Mutating a minibinder against a PadR family regulator

The starting design was an 88-residue helical minibinder, modelled against a PadR family transcriptional regulator from Rummeliibacillus. Nothing here rests on binding measurements; every structure and every effect is a prediction.

Target sequence: MSKHLNRKQSRHLPAFILLFLRKQKLYGSQILEIFQTIKPKSMQVDGGGIYRVLRELEEEGFVSSEWITEGEGRPKRIYEINESGLQELDKWYEDILGRKQMLDYFIEKYEEGQKGDGNE

Starting design: SDERFERRLDEILDRDEEKAEELYRRLAALLASIEFDDRIERNFFRELLERAGEEPKEVAEDLVFFIIDEGLADEVFREALRIIEEVA

Folding the sequences together gives this model.
Amino acid sequence: MSKHLNRKQSRHLPAFILLFLRKQKLYGSQILEIFQTIKPKSMQVDGGGIYRVLRELEEEGFVSSEWITEGEGRPKRIYEINESGLQELDKWYEDILGRKQMLDYFIEKYEEGQKGDGNE
Amino acid sequence: SDERFERRLDEILDRDEEKAEELYRRLAALLASIEFDDRIERNFFRELLERAGEEPKEVAEDLVFFIIDEGLADEVFREALRIIEEVA
């Protein structure tokens, strides 16, 4: 995983962007919409980091972009994941899986303490 | 290509916090003068403005990248570029 992708953004923002792009090409605004849709209203999301992460993913060679002209405005930039990006997404999946296992262990050990208290 | 401006912007913002603050204020004011129809974009700006006092460089970059990527009207884009050049 690239050091640049771990700086001031959410640790897993690159993984989610690659995951969404695996399904189809997306504009930055569509990625914003997905994040605004899937999070609880009470959560704060750094939507601004999406454009910076997209630049970083392209610089690292995991996605590419092209300019699409629709009507009279300036072209919009659309992003697409490539084969290197799909391989990077697999690495993110393995990392996330390991983190989930560690969190599951913590919850299990905490709950073991609760059961002991409850029986006594 | 807009890539030249992106590299120059990165160099300036990394070295001058006061210019980054000026840049985000002027770009935010420009974009606030536009009536966005889309709730997604309005939420985006609200969230960025909440961060601006703590992260002016990041907010300025986010605004520039948004302006470049999302197909805004030519006059808005030209004014944004003029602001970037004036601050730089």

The binder met the target mainly through its third and fourth helices. On the fourth, Phe65 and Phe66 lay against target Tyr51, while Asp69 formed salt bridges with target Arg55 and Arg77. In the following loop, Glu70 hydrogen-bonded to target Ser29 and Tyr51 and paired with Lys76. On the third helix, Ile40 and Phe44 covered target Leu32 and its surroundings. Binder Glu6 also reached target Arg55, and binder Phe77 rested on target Arg74. This design served as the first lead.

In trial 1, the predicted affinity conferred by Phe65Trp trailed that of the current lead. Phenylalanine had touched target Tyr51, Arg52 and Arg55, whereas tryptophan lost Arg52. The larger ring probably fitted less well between these side chains.

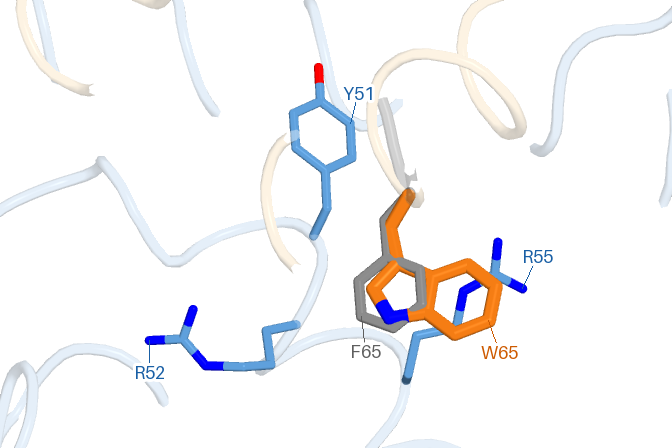
Phe65Trp beside target Tyr51, Arg52 and Arg55, with the old side chain in gray, the new one in orange and target residues in blue. In every panel, a dashed line is a polar contact in that particular model; the text follows the consensus of the predictions, so the two can differ.

Trial 2 tried Phe77Tyr, and modelled binding rose. Either ring, on the fifth helix, lay against target Arg74, but binder Asp74 now also formed a salt bridge with that arginine. Tyrosine keeps an aromatic face while adding a polar tip, which may suit this charged spot. The variant became the current lead.

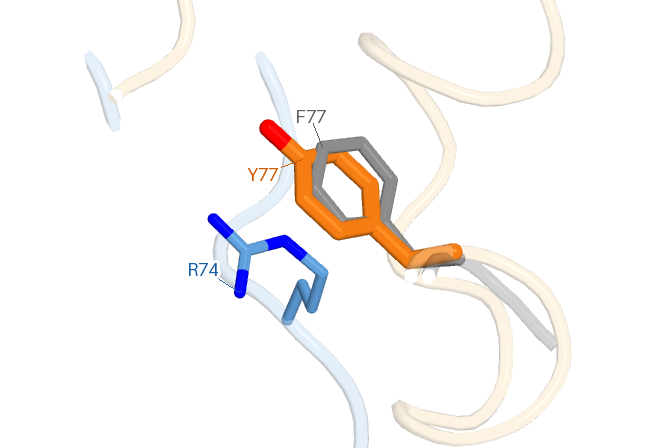
Phe77Tyr beside target Arg74.

The bottom line on Glu6Asp + Ile40Lys + Glu55Asp, in trial 3, was much poorer predicted binding. No reliable complex emerged. Aspartate might have been too short to reach target Arg55 as Glu6 had, and lysine put a charge where Ile40 had covered target Leu32. Binder Glu55 had made no lasting contact. The individual effects could not be separated.

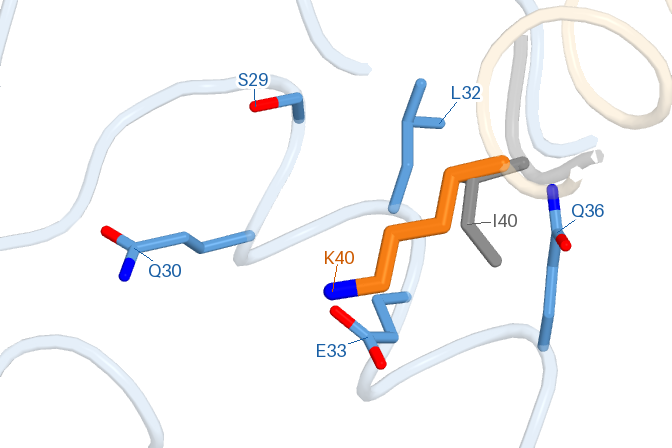
Ile40Lys, laid onto the earlier pose, near target Ser29, Leu32, Glu33 and Gln36.

Set against the current lead in trial 4, Ala73Ser was computed to be about equivalent. This loop alanine had no stable partner, and serine only brushed target Arg74, apparently too little to matter. It was not kept.

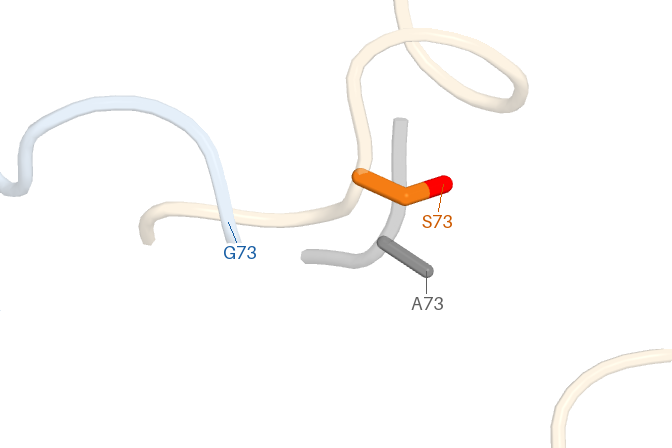
Ala73Ser near target Gly73.

With Ile40Ala + Glu55Arg + Phe66Ala in trial 5, the complex was predicted to form less readily. Ala40 gave up the isoleucine's contacts with target Leu32, Glu33 and Gln36, the binder's new arginine only grazed target Asp46, and Ala66 still touched target Tyr51. The binder shifted, perhaps because two large hydrophobic side chains had been trimmed at once.

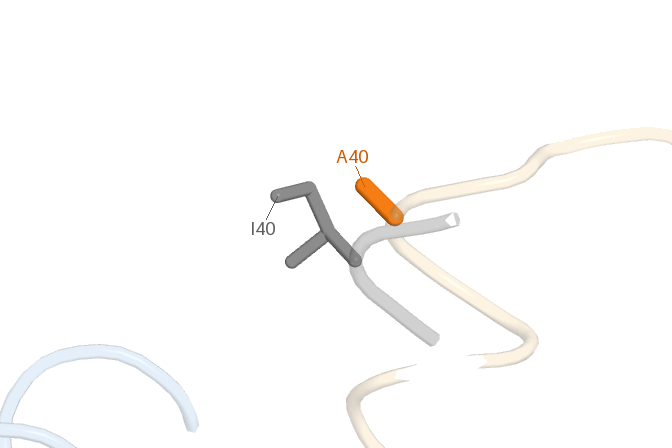
Ile40Ala, with the old binder laid onto the new pose and no target residue close enough to draw.

In trial 6, the affinity predicted for Glu6Leu fell far below that of the current lead. The model no longer placed the binder with confidence. Leucine cannot make the glutamate's salt bridge to target Arg55, which suggests that this charge pair on the first helix mattered considerably.

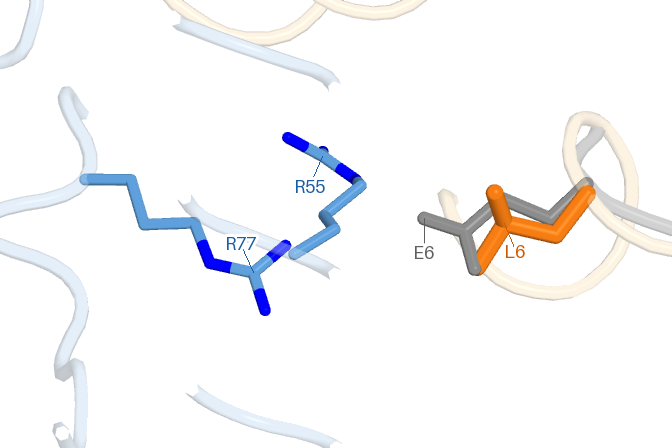
Glu6Leu, laid onto the earlier pose, near target Arg55 and Arg77.

Trial 7 tested Ile68Trp, and binding dropped sharply in the model. Ile68, on the fourth helix, had rested against target Trp67, but the variant had no dependable placement. A bulky indole may have crowded that residue and the nearby target arginines.

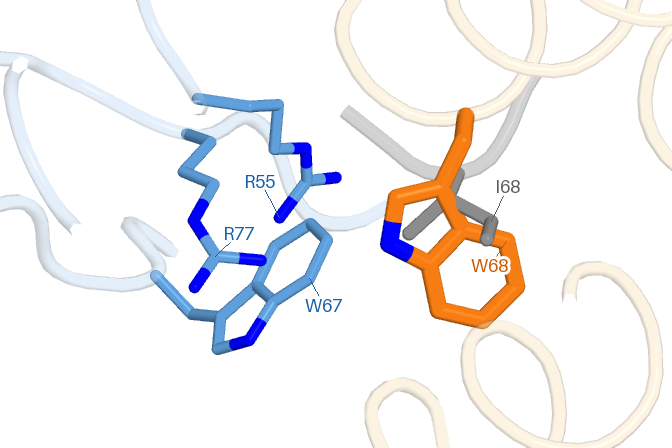
Ile68Trp near target Arg55, Trp67 and Arg77.

For Leu48His + Glu61His + Glu70Lys, trial 8 came down to far poorer computed binding. The docking became uncertain. Leu48 had lain against target Gly48, and Glu61 against target Arg52. Reversing the charge at binder position 70 was a plausible cause, since lysine cannot accept the glutamate's hydrogen bonds and would repel target Lys76, but it was not tested alone.

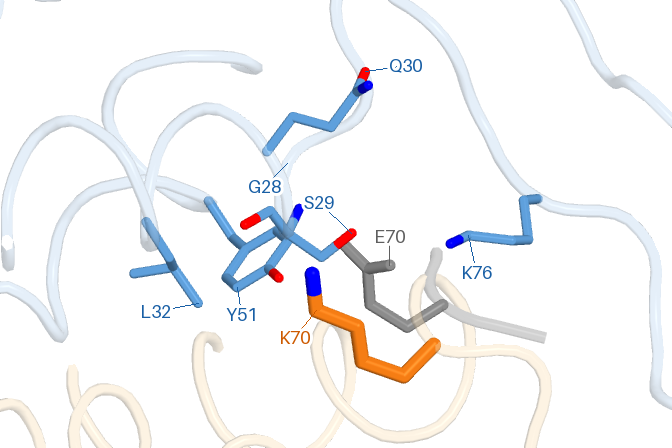
Glu70Lys, laid onto the earlier pose, near target Ser29, Tyr51 and Lys76.

Compared with the current lead, Phe65Asn was predicted in trial 9 to be far worse. No convincing arrangement was found. A small polar amide probably could not replace the broad surface that phenylalanine offered to target Tyr51 and the flanking Arg52 and Arg55.

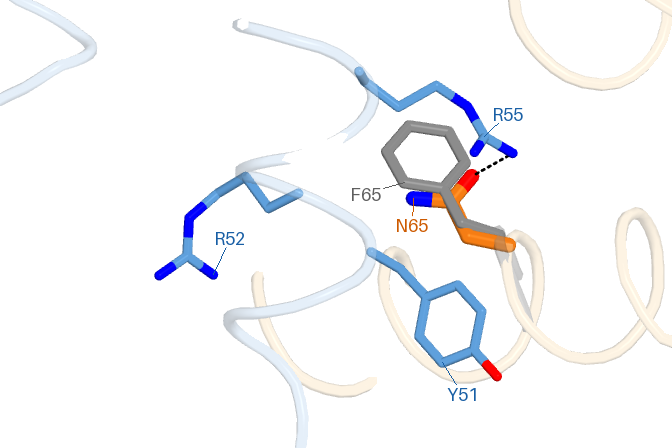
Phe65Asn near target Tyr51, Arg52 and Arg55.

After Glu47His + Phe65Tyr + Glu70Asp in trial 10, the modelled complex formed much less readily. Its geometry was unresolved. The mutations removed the acid that had first paired with target Lys39, added a hydroxyl to the ring beside target Tyr51, and shortened the side chain reaching target Ser29. Even the two conservative changes could have upset a close fit.

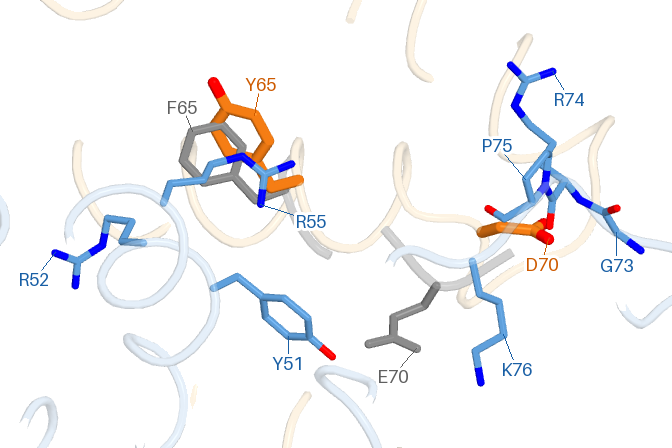
Glu70Asp and Phe65Tyr, laid onto the earlier pose, near target Tyr51, Arg52, Arg55 and Lys76.

In trial 11, the computed affinity with Phe66Ile lagged far behind that of the current lead. Phe66 had leaned on target Tyr51, and the variant could not be placed reliably. Since the Ala66 variant had still docked, lost bulk alone seemed an incomplete explanation; isoleucine's branched shape may have fitted poorly.

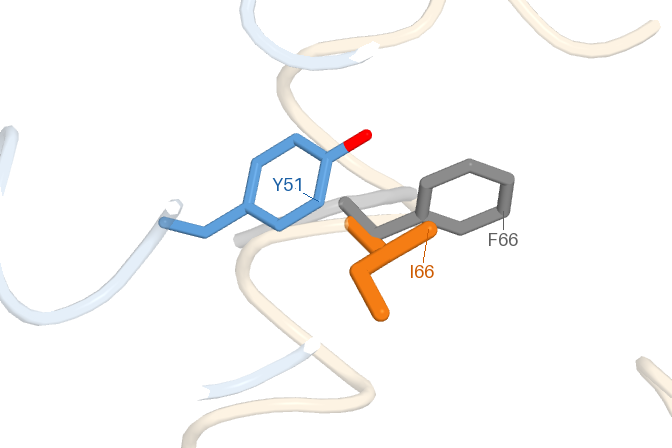
Phe66Ile near target Tyr51.

Trial 12 brought Phe5Arg + Glu41Val + Phe44Ala, and predicted binding increased. Phe44 had touched target Leu32, Gly48 and Tyr51, whereas Ala44 sat against target Ser29. Val41 grazed target Ser29 and Lys76, and position 5 still had no lasting contact. Binder Ile40 traded target Leu32 and Gln36 for Ser29 and Gln30, while binder Asp10 and Asp38 gained salt bridges to target Arg52 and Lys76, respectively. Removing the ring may have let the third helix settle differently, though no mutation was isolated. All three entered the current lead.

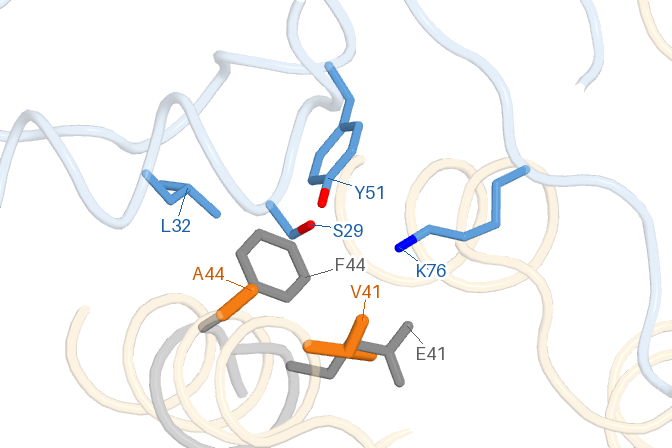
Phe44Ala and Glu41Val near target Ser29, Leu32, Tyr51 and Lys76, with the old binder laid onto the new pose.

The net result of Ile40Ala + Phe65Leu + Phe66Met, in trial 13, was poorer predicted binding. Leu65 and Met66 kept the partners of the rings they replaced, but the binder shifted, and Ala40 moved from target Ser29 and Gln30 toward Leu32 and Gln36. Binder Asp10, Asp38 and Arg39 lost their salt bridges. The smaller or more flexible side chains may have held the earlier arrangement less well.

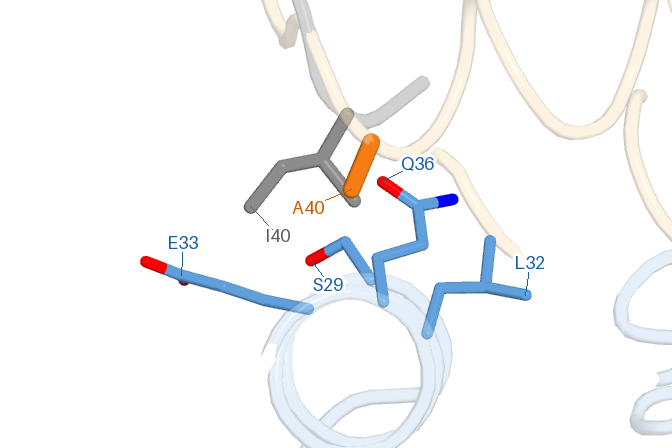
Ile40Ala near target Ser29, Leu32, Glu33 and Gln36, with the old binder laid onto the new pose.

Relative to the current lead, Glu47Ser + Ala73Ser + Asp74Glu was computed to be better in trial 14. Binder Asp74 had by then only skimmed target Arg74, but the longer glutamate lay against it and formed a salt bridge. Ser47 gave up a hydrogen bond to target Gln36, and Ser73 made only light contact. Binder Leu48 reached target Tyr51, while Asp10 lost its salt bridge. Serine at 73 had been neutral alone, so the other mutations were likelier contributors. All three were carried forward.

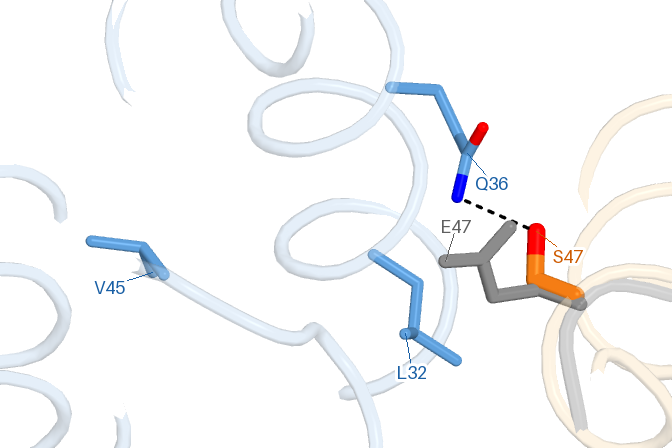
Glu47Ser near target Leu32, Gln36 and Val45.

With Phe66Leu + Asp69Asn + Tyr77Arg in trial 15, the complex was expected to form far less readily. No trustworthy model of it resulted. Asparagine lacked the charge with which Asp69 had held target Arg55 and Arg77. The rings facing target Tyr51 and Arg74 were also gone, the latter replaced by a like charge. Any of these could have contributed.

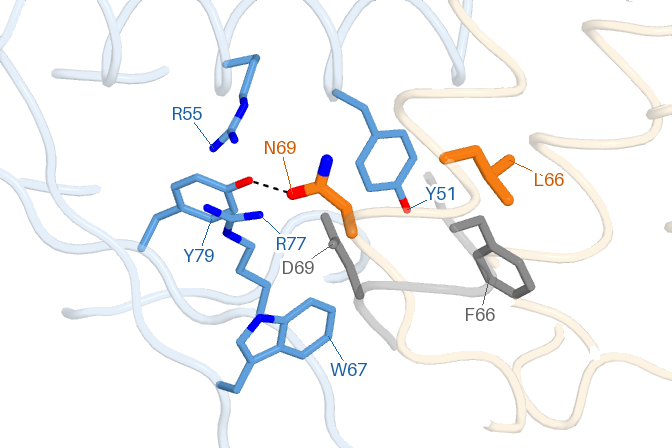
Asp69Asn and Phe66Leu near target Tyr51, Arg55, Arg77 and Tyr79.

In trial 16, the modelled affinity conferred by Glu55Gln + Asp69Leu + Glu70Ser fell well short of the current lead's. The binder found no assured position. Its Glu55 had no regular partner, so the likelier cause was removing the neighboring acids that had engaged target Arg55, Arg77 and Lys76.

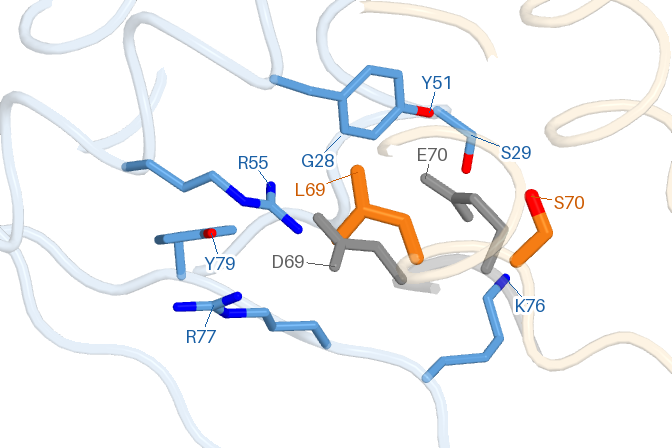
Asp69Leu and Glu70Ser, laid onto the earlier pose, near target Ser29, Tyr51, Arg55, Lys76 and Arg77.

Trial 17 tried Glu54Gln + Phe65Ser + Glu74Ile, and predicted binding fell steeply. The placement was again doubtful. Glutamine removed a like charge near target Asp46, but any benefit was presumably outweighed by losing both the ring against target Tyr51 and the salt bridge to target Arg74.

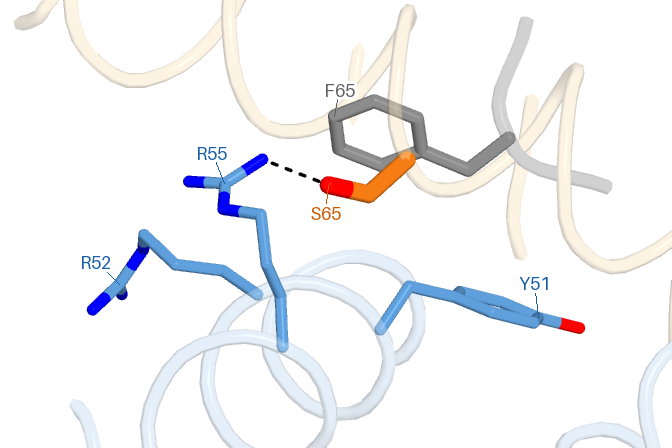
Phe65Ser near target Tyr51, Arg52 and Arg55.

The upshot of Val41Asn + Gly53Met + Tyr77Gln, in trial 18, was weaker computed binding. Asn41 brushed target Ser29 and Lys76 as valine had, and loop position 53 still had no regular partner. Glutamine, however, lost the tyrosine's contact with target Arg74, and binder Leu72 lost its backbone hydrogen bond to that residue. This suggested, without proving, that the ring helped secure the target's loop.

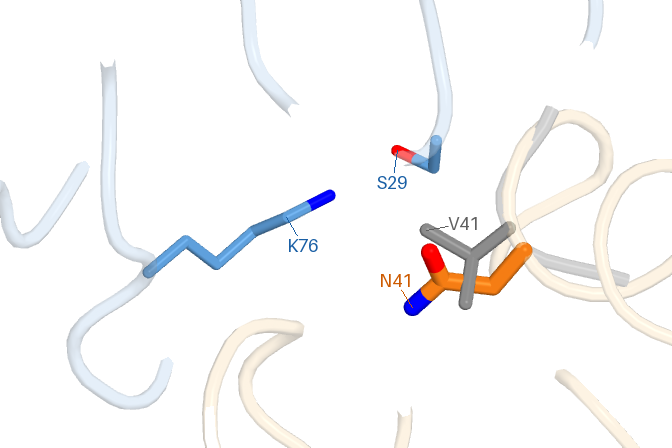
Val41Asn near target Ser29 and Lys76.

Against the current lead, Glu58Ala + Phe65Trp + Phe66Tyr was predicted in trial 19 to be much worse. Trp65 again missed target Arg52, Tyr66 stayed on target Tyr51, and Ala58 lost a faint contact with target Arg7. Binder Asp38 lost its salt bridge to target Lys76, although binder Arg51 gained one to target Asp46. The contacts did not fully explain so large a drop.

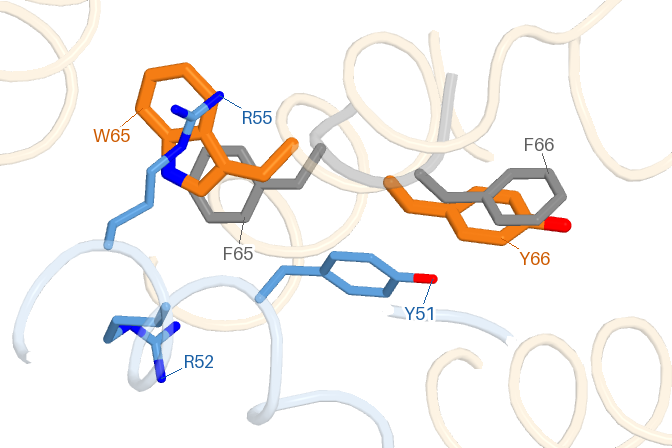
Phe65Trp and Phe66Tyr near target Tyr51, Arg52 and Arg55.

The best design overall was the lead from trial 14, carrying Phe5Arg + Glu41Val + Phe44Ala + Glu47Ser + Ala73Ser + Asp74Glu + Phe77Tyr. It was predicted to bind far better than the start, with a confidently modelled interface.

Final design: SDERRERRLDEILDRDEEKAEELYRRLAALLASIEFDDRIVRNAFRSLLERAGEEPKEVAEDLVFFIIDEGLSEEVYREALRIIEEVA

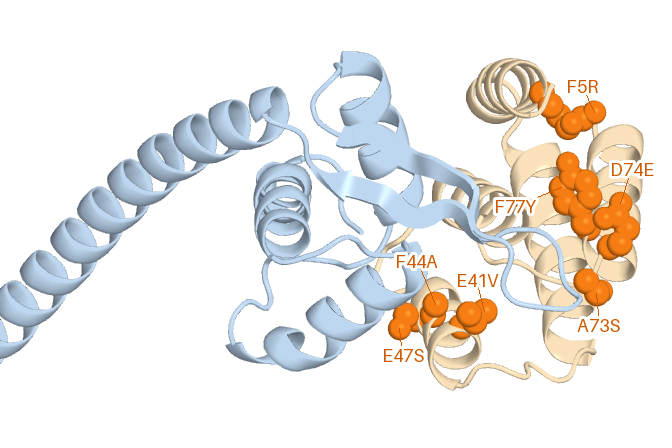
The whole final complex, with the target in pale blue, the binder in pale orange and side chains that differ from the start as orange spheres.

Against this target, the predictions favored an aromatic center surrounded by well-placed acids. Binder positions 65 and 66 did best as phenylalanines against target Tyr51, with Leu48 alongside. Around them, binder Glu6 paired with target Arg55, Asp69 with Arg55 and Arg77, and Glu70 with Lys76 while hydrogen-bonding to Ser29 and Tyr51. Target Arg74 was best served by tyrosine at binder position 77 and glutamate at 74. Near target Ser29, the favored combination was isoleucine at binder position 40, valine at 41 and a small alanine at 44.

The predictions argued against tryptophan at binder positions 65 or 68, small polar residues at 65, isoleucine at 66 and leucine at 6. Variants that neutralized, shortened or reversed the acids at 69 or 70 also fared badly, although those changes were only ever tested in combination.